User: My target is a Peptidase S24/S26A/S26B/S26C domain-containing protein from Pseudomonadota, and my binder is a nanobody.

Target: MTEGCAANEPYALRVMGDSMEPEFPDGIVIIVEPGGVLQSGSYVVAMHEGQHIFRQLVIEEGERWLLCPLKEGYPTLEISGSSAIKGVVVQKAGRRRADRKHYY

Starting design: EVQLVESGGGLVKPGGSLRLSCAASGFTLSTFDMFWFRQAPGKEREFVSAIFTDGDTAYADSVKGRFTISRDNAKNSLYLQMNSLRAEDTAVYYCVTQEEVRYYYYAYWGQGTLVTVSS

Here is the predicted structure of the unmutated complex.
């Protein structure tokens, strides 16, 4: 589903939740390359049940593609293959909250 | 039509400063997340900084503390103040916005402005 050159450009997302802690804390910014190389161990953004989800890709024997959280307590999800993957995370960056002041 | 036009690039000595500007047209800049990316010769495009619609910002570790992203809603413009410049900051800098349409992210990129940091 590509419309011109924009479909292959990197994009940025803010991580919501703690499923990828400690490597990707809640609120961190991730940079996603839609054309990035997929391999087992890659961090990916995929579509699952109509939502973007951020997980670690694990490819097991028999072409089983799994979306694995880094934090315990979240389910590992099986996907049908690479078509569910929207891109590979290639960079992360910390978030700063707007206009904060500290008084002591 | 969406357009992003960068300016302010140039040659600067290490330790120097530059301020990049990006004039937006065809949309209201304050209602979209805005980004700076850069691409050094022979390298892949790299995220530099973001300012989100709620005012939160983000910076690549390599520029944190030296670069400041900002916007001026009245001028529909995005800025990148670059201080303490280093040779490794040499790159074409791109102003970028993005939108999600039916589960896909579409990025809109300016033409870029060249920053060269050299003695």
């Amino acid at each position: 589903m590509t419309e011109g050159c924009a479909a292959n450009e990197p994009y940025a997302l803010r991580v919501m939740g703690d499923s990828m802690e400690p490597e990707f804390p809640d609120g961190i910014v991730i940079i996603v390359e839609p054309g990035g190389v997929l391999q087992s161990g890659s961090y990916v953004v995929a579509m699952h049940e109509g939502q973007h989800i951020f997980r670690q890709l694990v490819i097991e024997e028999g072409e089983r593609w799994l979306l694995c959280p880094l934090k315990e307590g979240y389910p590992t999800l099986e996907i049908s293959g690479s078509s569910a993957i929207k891109g590979v995370v290639v960079q992360k960056a910390g978030r700063r909250r707007a206009d904060r002041k500290h008084y002591y | 039509e969406v357009q992003l036009v960068e300016s302010g690039g140039g040659l600067v000595k290490p330790g120097g400063s530059l301020r990049l500007s990006c004039a937006a047209s065809g949309f209201t800049l304050s209602t979209f997340d805005m980004f700076w990316f850069r691409q050094a010769p022979g390298k892949e495009r790299e995220f530099v900084s973001a300012i989100f619609t709620d005012g939160d910002t983000a910076y690549a570790d390599s520029v944190k503390g030296r670069f400041t992203i900002s916007r001026d809603n009245a001028k529909n413009s995005l800025y990148l103040q670059m201080n303490s410049l280093r040779a490794e900051d040499t790159a074409v800098y791109y102003c970028v916005t993005q939108e999600e349409v039916r589960y896909y992210y579409y990025a809109y990129w300016g033409q870029g402005t060249l920053v060269t940091v050299s003695s």

How does the nanobody sit?

Reply: The structures here are predictions, and every statement about binding is drawn from them without any measurement. Numbering is sequential along each chain, not by an antibody scheme.

In the binder's CDR2 loop, Phe52 lies against target Arg14 and Val29, while Asp54 and Asp56 form salt bridges with that arginine. CDR3 covers target Tyr11, Leu13, Met47 and His52, and Phe35 of CDR1 touches target Ala12. The framework also takes part: its Phe37 and Phe47 meet target Ile31, and its Arg45 pairs with target Glu9.

User: What does Phe52Glu do to the binder?

Reply: Computed binding goes down sharply. The ring rests on target Arg14 and Val29, whereas the glutamate variant has no reliable placement. An acid could in principle pair with the arginine, but it probably cannot replace a broad nonpolar surface over the valine.

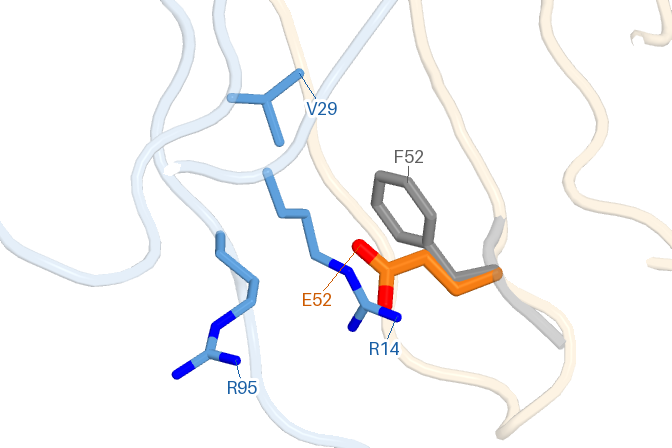
Phe52Glu laid onto the earlier pose, with the old side chain gray, the new one orange, and target Arg14, Val29 and Arg95 blue. These views use one predicted model apiece and draw its polar contacts as dashes; only those that persist from model to model count as bonds in the text.

User: And Ala58Arg?

Reply: This variant is predicted to bind more tightly and becomes the working design. Arginine keeps alanine's contact with target Val29 and adds a hydrogen bond to the backbone of target Gly27. That reach seems to outweigh both the nearby positive charge of target Arg14 and the loss of binder Asp56's salt bridge to target Arg95.

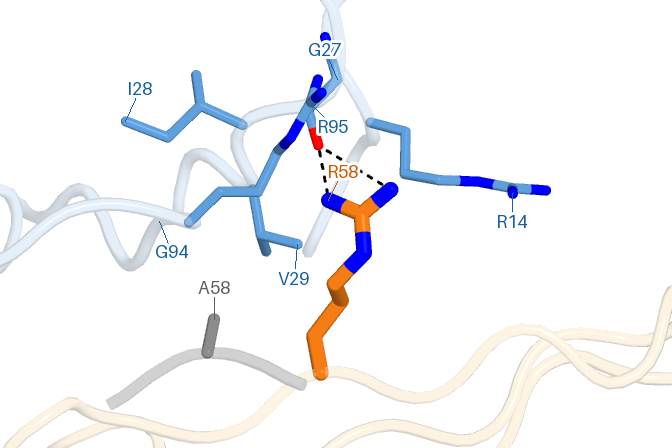
Ala58Arg with target Arg14, Gly27 and Val29.

User: What about Glu100Arg in CDR3?

Reply: The calculation disfavors it, so glutamate stays. Both side chains lean on target His52, and arginine adds a hydrogen bond to the backbone of target Gly50. However, binder Tyr104 loses touch with target Lys86, suggesting that the new bond comes at a cost to the loop's fit.

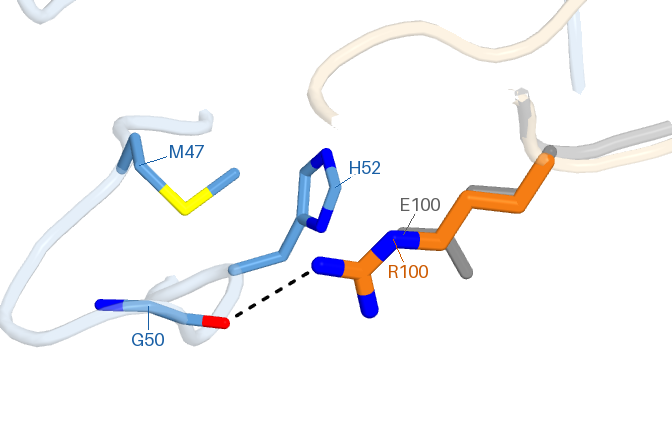
Glu100Arg with target Met47, Gly50 and His52.

User: How does Phe52Asp fare?

Reply: It is predicted to be severely damaging and is dropped. In place of a ring seated on target Arg14 and Val29, there is no dependable bound arrangement. Both acids behave alike, which points to a need for nonpolar bulk here.

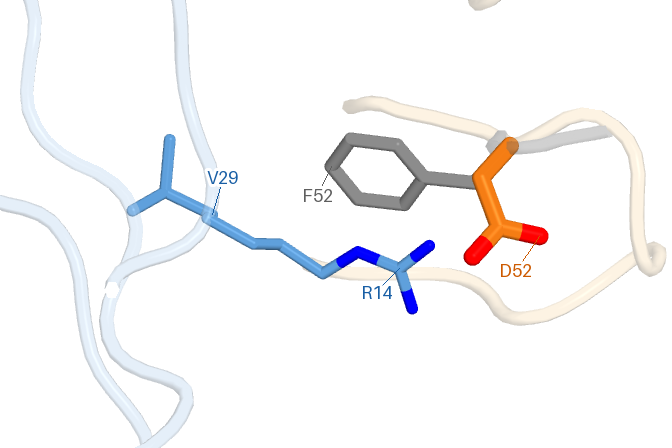
Phe52Asp laid onto the earlier pose, with target Arg14 and Val29.

User: What happens with Glu100Ser?

Reply: Computed binding goes down, and the working design keeps glutamate. Serine makes no lasting contact with the target, probably because it is too short to reach target His52 as glutamate does.

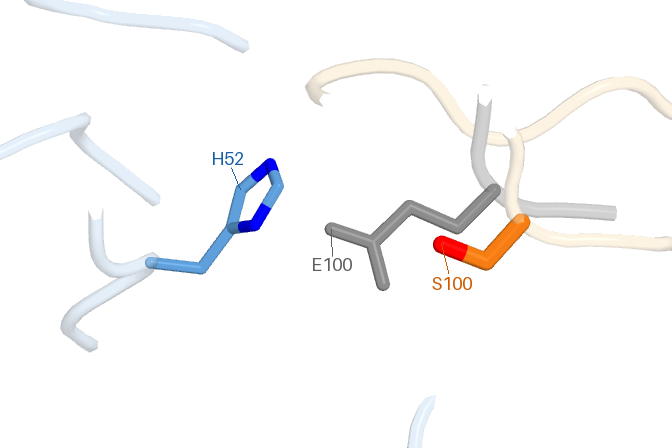
Glu100Ser beside target His52.

User: And Tyr105Ala?

Reply: The variant is predicted to bind more weakly and is set aside. This CDR3 tyrosine spans target Tyr11, Leu13 and His52, while alanine reaches only the first. Binder Tyr104 also leaves target Lys86, so the large ring may both cover the surface and support its neighbor.

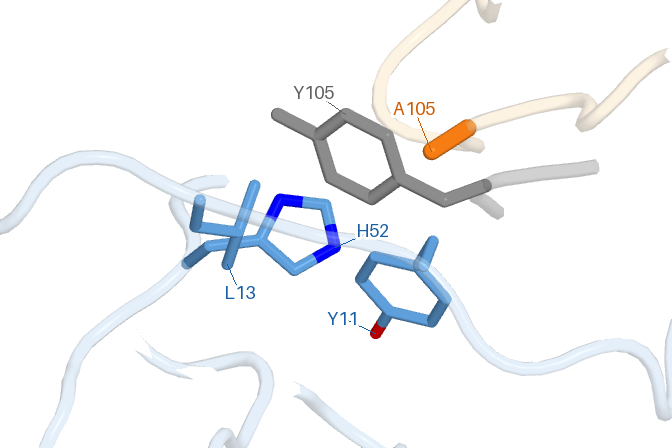
Tyr105Ala with target Tyr11, Leu13 and His52.

User: What does Asp56Lys do?

Reply: It is strongly disfavored by the calculation, so aspartate remains. This CDR2 acid forms a salt bridge with target Arg14, and with lysine the nanobody cannot be placed with confidence. Reversing the charge plausibly turns attraction into repulsion.

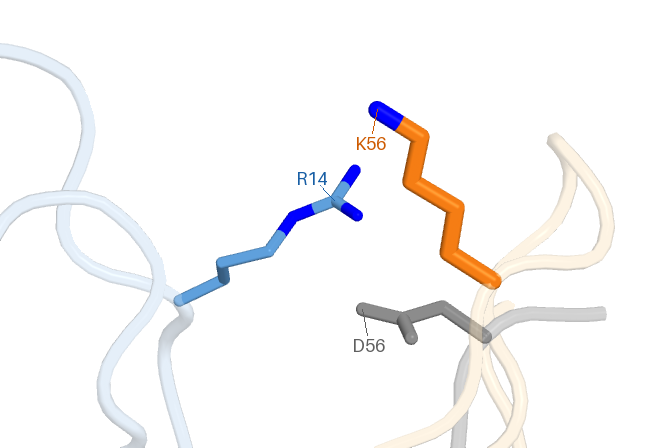
Asp56Lys beside target Arg14.

User: How about Glu100Leu?

Reply: It is predicted to be tolerated, with no clear gain, and is not adopted. Glutamate rests against target His52, which leucine only grazes. A negative charge therefore seems dispensable, though the contacts do not fully explain why leucine does better than serine or arginine.

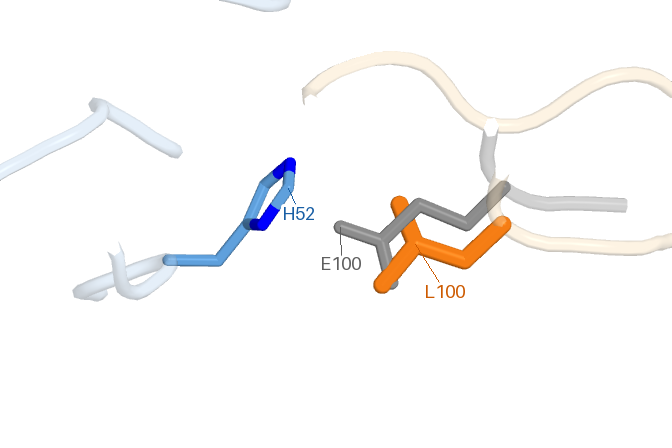
Glu100Leu beside target His52.

User: And Tyr105Thr?

Reply: Computed binding falls, so tyrosine stays. Like alanine, threonine keeps target Tyr11 but gives up Leu13 and His52. Binder Tyr103 also loses its backbone hydrogen bond to target His52, and binder Tyr104 its contact with target Lys86. A hydroxyl on a small side chain apparently cannot stand in for the ring.

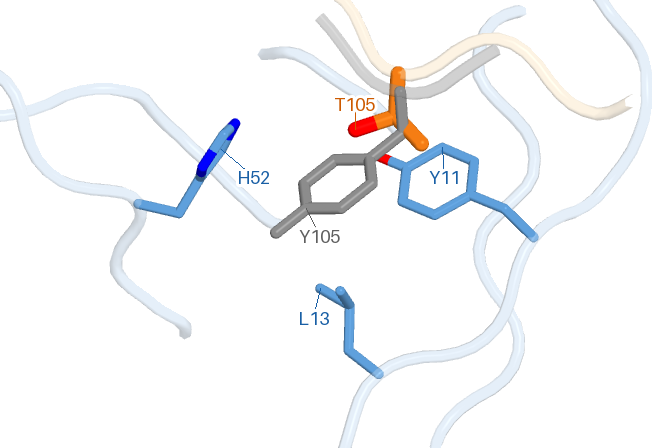
Tyr105Thr with target Tyr11, Leu13 and His52.

User: What comes of Tyr103Pro?

Reply: This step is predicted to be advantageous and joins Ala58Arg in the working design. Proline preserves the contact with target Met47 and the backbone hydrogen bond to target His52, and also touches target Lys86. Elsewhere, binder Glu100 gains a hydrogen bond to target His52, and binder Tyr106 reaches target Ala6. Proline restricts the backbone, so it may hold CDR3 in a shape that suits this surface.

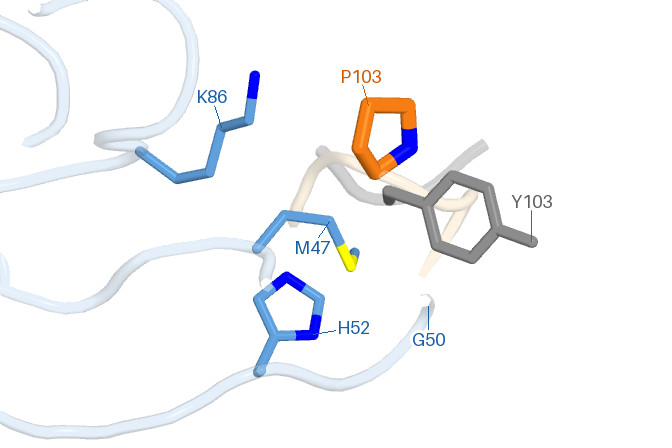
Tyr103Pro with target Met47, His52 and Lys86.

User: And Val101Ser?

Reply: Computed binding is essentially unchanged, and valine is kept. Neither residue has a persistent target contact at this CDR3 position, which probably explains the indifference, although binder Gln98 slips off target Tyr11.

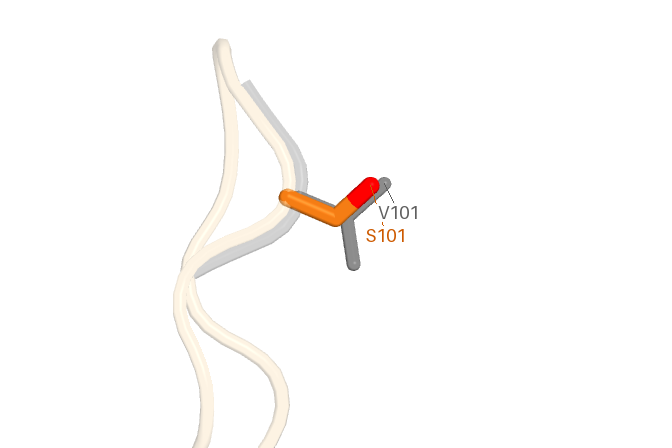
Val101Ser, with no target residue near enough to draw.

User: What about Gln98Thr?

Reply: Computed binding goes up, and the substitution is carried forward. In CDR3, both residues touch target Tyr11 and hydrogen bond to the backbone of target Ala12. The differences lie around them: binder Phe35, Phe37 and Phe47 gain contacts with target Val29, Ala12 and Gly94, respectively, while others lapse, including binder Phe47's with target Ile31. The shorter side chain may let this aromatic face settle more comfortably.

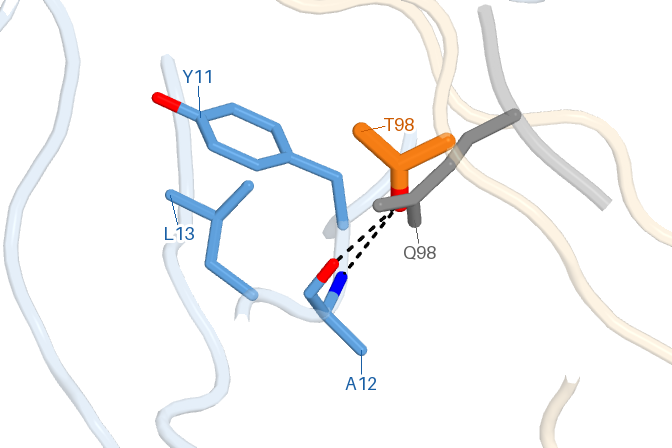
Gln98Thr with target Tyr11, Ala12 and Leu13.

User: How does Ala107Ser do?

Reply: The calculation is about neutral on it, so alanine remains. This CDR3 alanine touches target Glu9 and Tyr11. Serine keeps the latter and hydrogen bonds to the backbone of target Pro10, while binder Tyr106 loses target Ala6. The gains and losses appear to cancel.

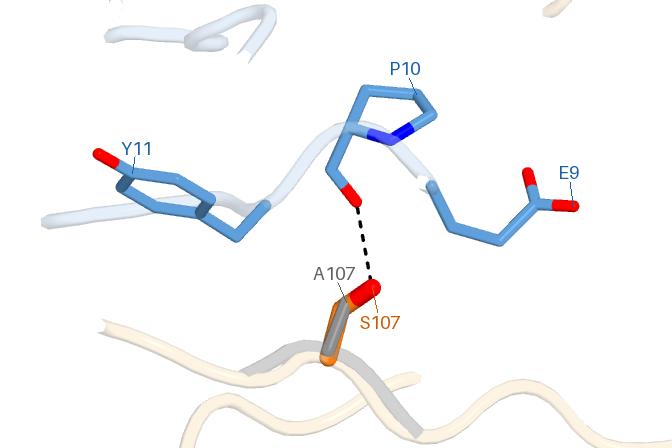
Ala107Ser with target Glu9, Pro10 and Tyr11.

User: And Thr98Phe?

Reply: The variant is predicted to bind far more weakly, and threonine stays. The ring touches target Tyr11 and Ala12 but cannot make threonine's hydrogen bond to the target backbone. Binder Phe35, Arg45 and Phe47 also lose contact with target Val29, Pro10 and Gly94, respectively. A bulky ring probably disturbs the fit while leaving a backbone group without its partner.

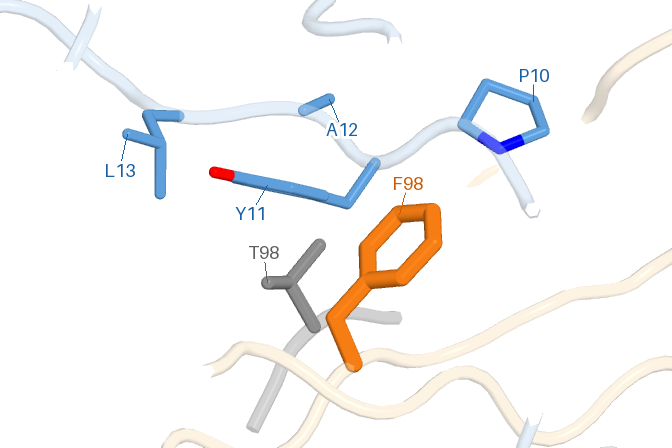
Thr98Phe with target Pro10, Tyr11 and Ala12.

User: What does Arg58Leu do?

Reply: Computed binding holds about level, so the working design keeps arginine. By now this CDR2 residue lies along target Gly27, Gly94 and Arg96 and hydrogen bonds to both glycine backbones, but sits near the positive charges of target Arg14 and Arg96. Leucine instead meets target Val29, Gly94 and Arg95, and binder Asp56 regains its salt bridge to target Arg95. Nonpolar contact and better charge pairing may repay the lost bonds.

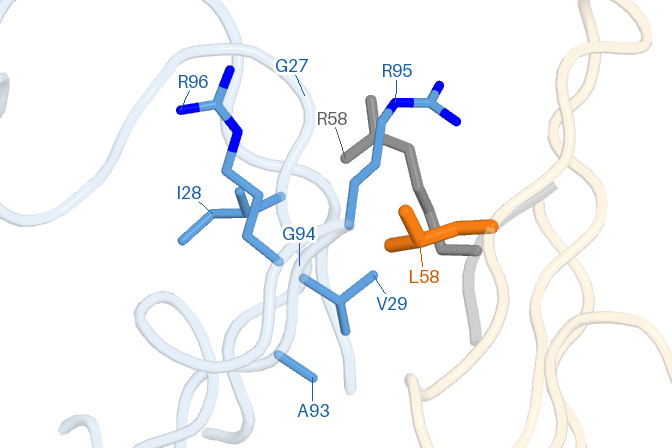
Arg58Leu with target Gly27, Val29, Gly94, Arg95 and Arg96.

User: How about Phe35Leu in CDR1?

Reply: It is predicted to be damaging and is not kept. Phenylalanine bridges target Ala12 and Val29, whereas leucine reaches only the alanine. Among other shifts, binder Thr98 loses its hydrogen bond to target Ala12. Being hydrophobic seems insufficient without the ring's reach.

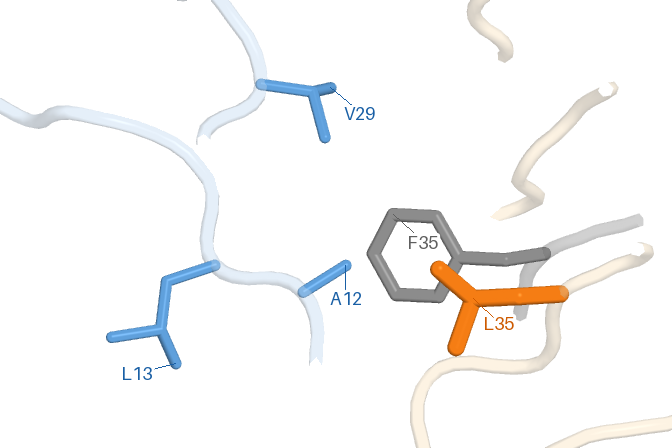
Phe35Leu with target Ala12, Leu13 and Val29.

User: And Arg58His?

Reply: The calculation disfavors it, leaving arginine in place. Histidine keeps the hydrogen bond to target Gly27 and adds one to target Arg95, but neither it nor binder Phe47 touches target Gly94 any longer. That loss may matter, although with new contacts forming elsewhere the explanation is incomplete.

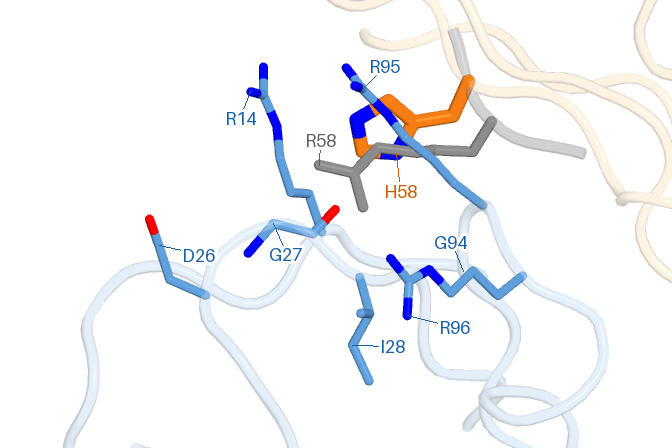
Arg58His with target Gly27, Gly94 and Arg95.

User: What happens with Arg58Trp?

Reply: Computed binding drops, and arginine is retained. Tryptophan lies against target Gly27, Ile28, Gly94 and Arg95 without arginine's hydrogen bonds. Binder Lys64 loses its bond to the backbone of target Arg95, and binder Arg45 and Phe47 lose contacts too. Taken with histidine, this suggests that rigid rings fit here less well than arginine or leucine.

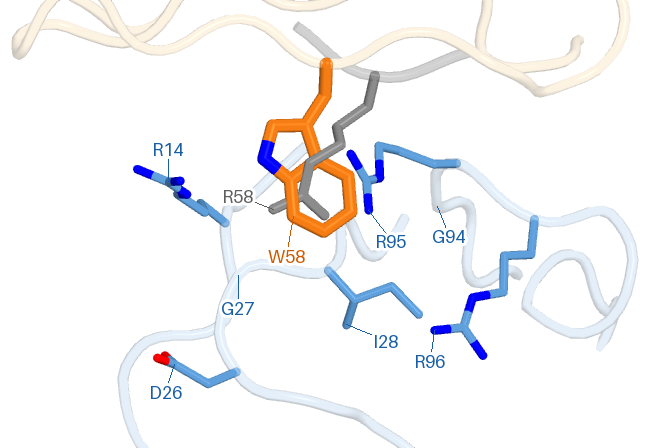
Arg58Trp with target Gly27, Ile28, Gly94 and Arg95.

User: Which design is best overall, and what does this target want?

Reply: The design carrying Ala58Arg/Gln98Thr/Tyr103Pro comes out on top. It is predicted to bind far more tightly than the start, with a confidently modelled interface.

Its sequence: EVQLVESGGGLVKPGGSLRLSCAASGFTLSTFDMFWFRQAPGKEREFVSAIFTDGDTRYADSVKGRFTISRDNAKNSLYLQMNSLRAEDTAVYYCVTTEEVRPYYYAYWGQGTLVTVSS

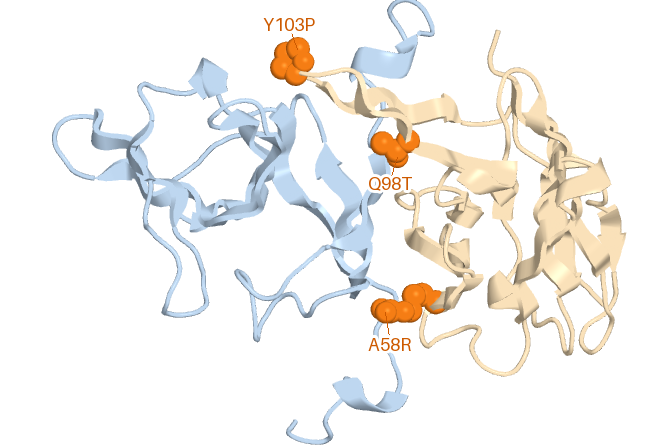
The whole final complex, with the target pale blue, the binder pale orange and the side chains changed by Ala58Arg/Gln98Thr/Tyr103Pro as orange spheres.

The predictions favor aromatic cover at binder positions 35, 52 and 105, over target Ala12, Val29 and the Tyr11, Leu13 and His52 patch. They also favor acid beside target Arg14, supplied by binder Asp56 and the untested Asp54. Binder position 58 does well with arginine reaching the target backbone, or about equally with leucine. Position 98 suits a compact hydrogen-bonding threonine, 103 a proline, and 100 either glutamate or leucine, while 101 and 107 tolerate serine. The binder's framework residues Phe37, Arg45, Phe47 and Trp109 line the interface too, though no step probes them.

The calculation weighs most heavily against an acid at binder position 52, lysine at 56 and a bulky ring at 98. It also disfavors smaller side chains at 35 or 105, histidine or tryptophan at 58, and arginine or serine at 100.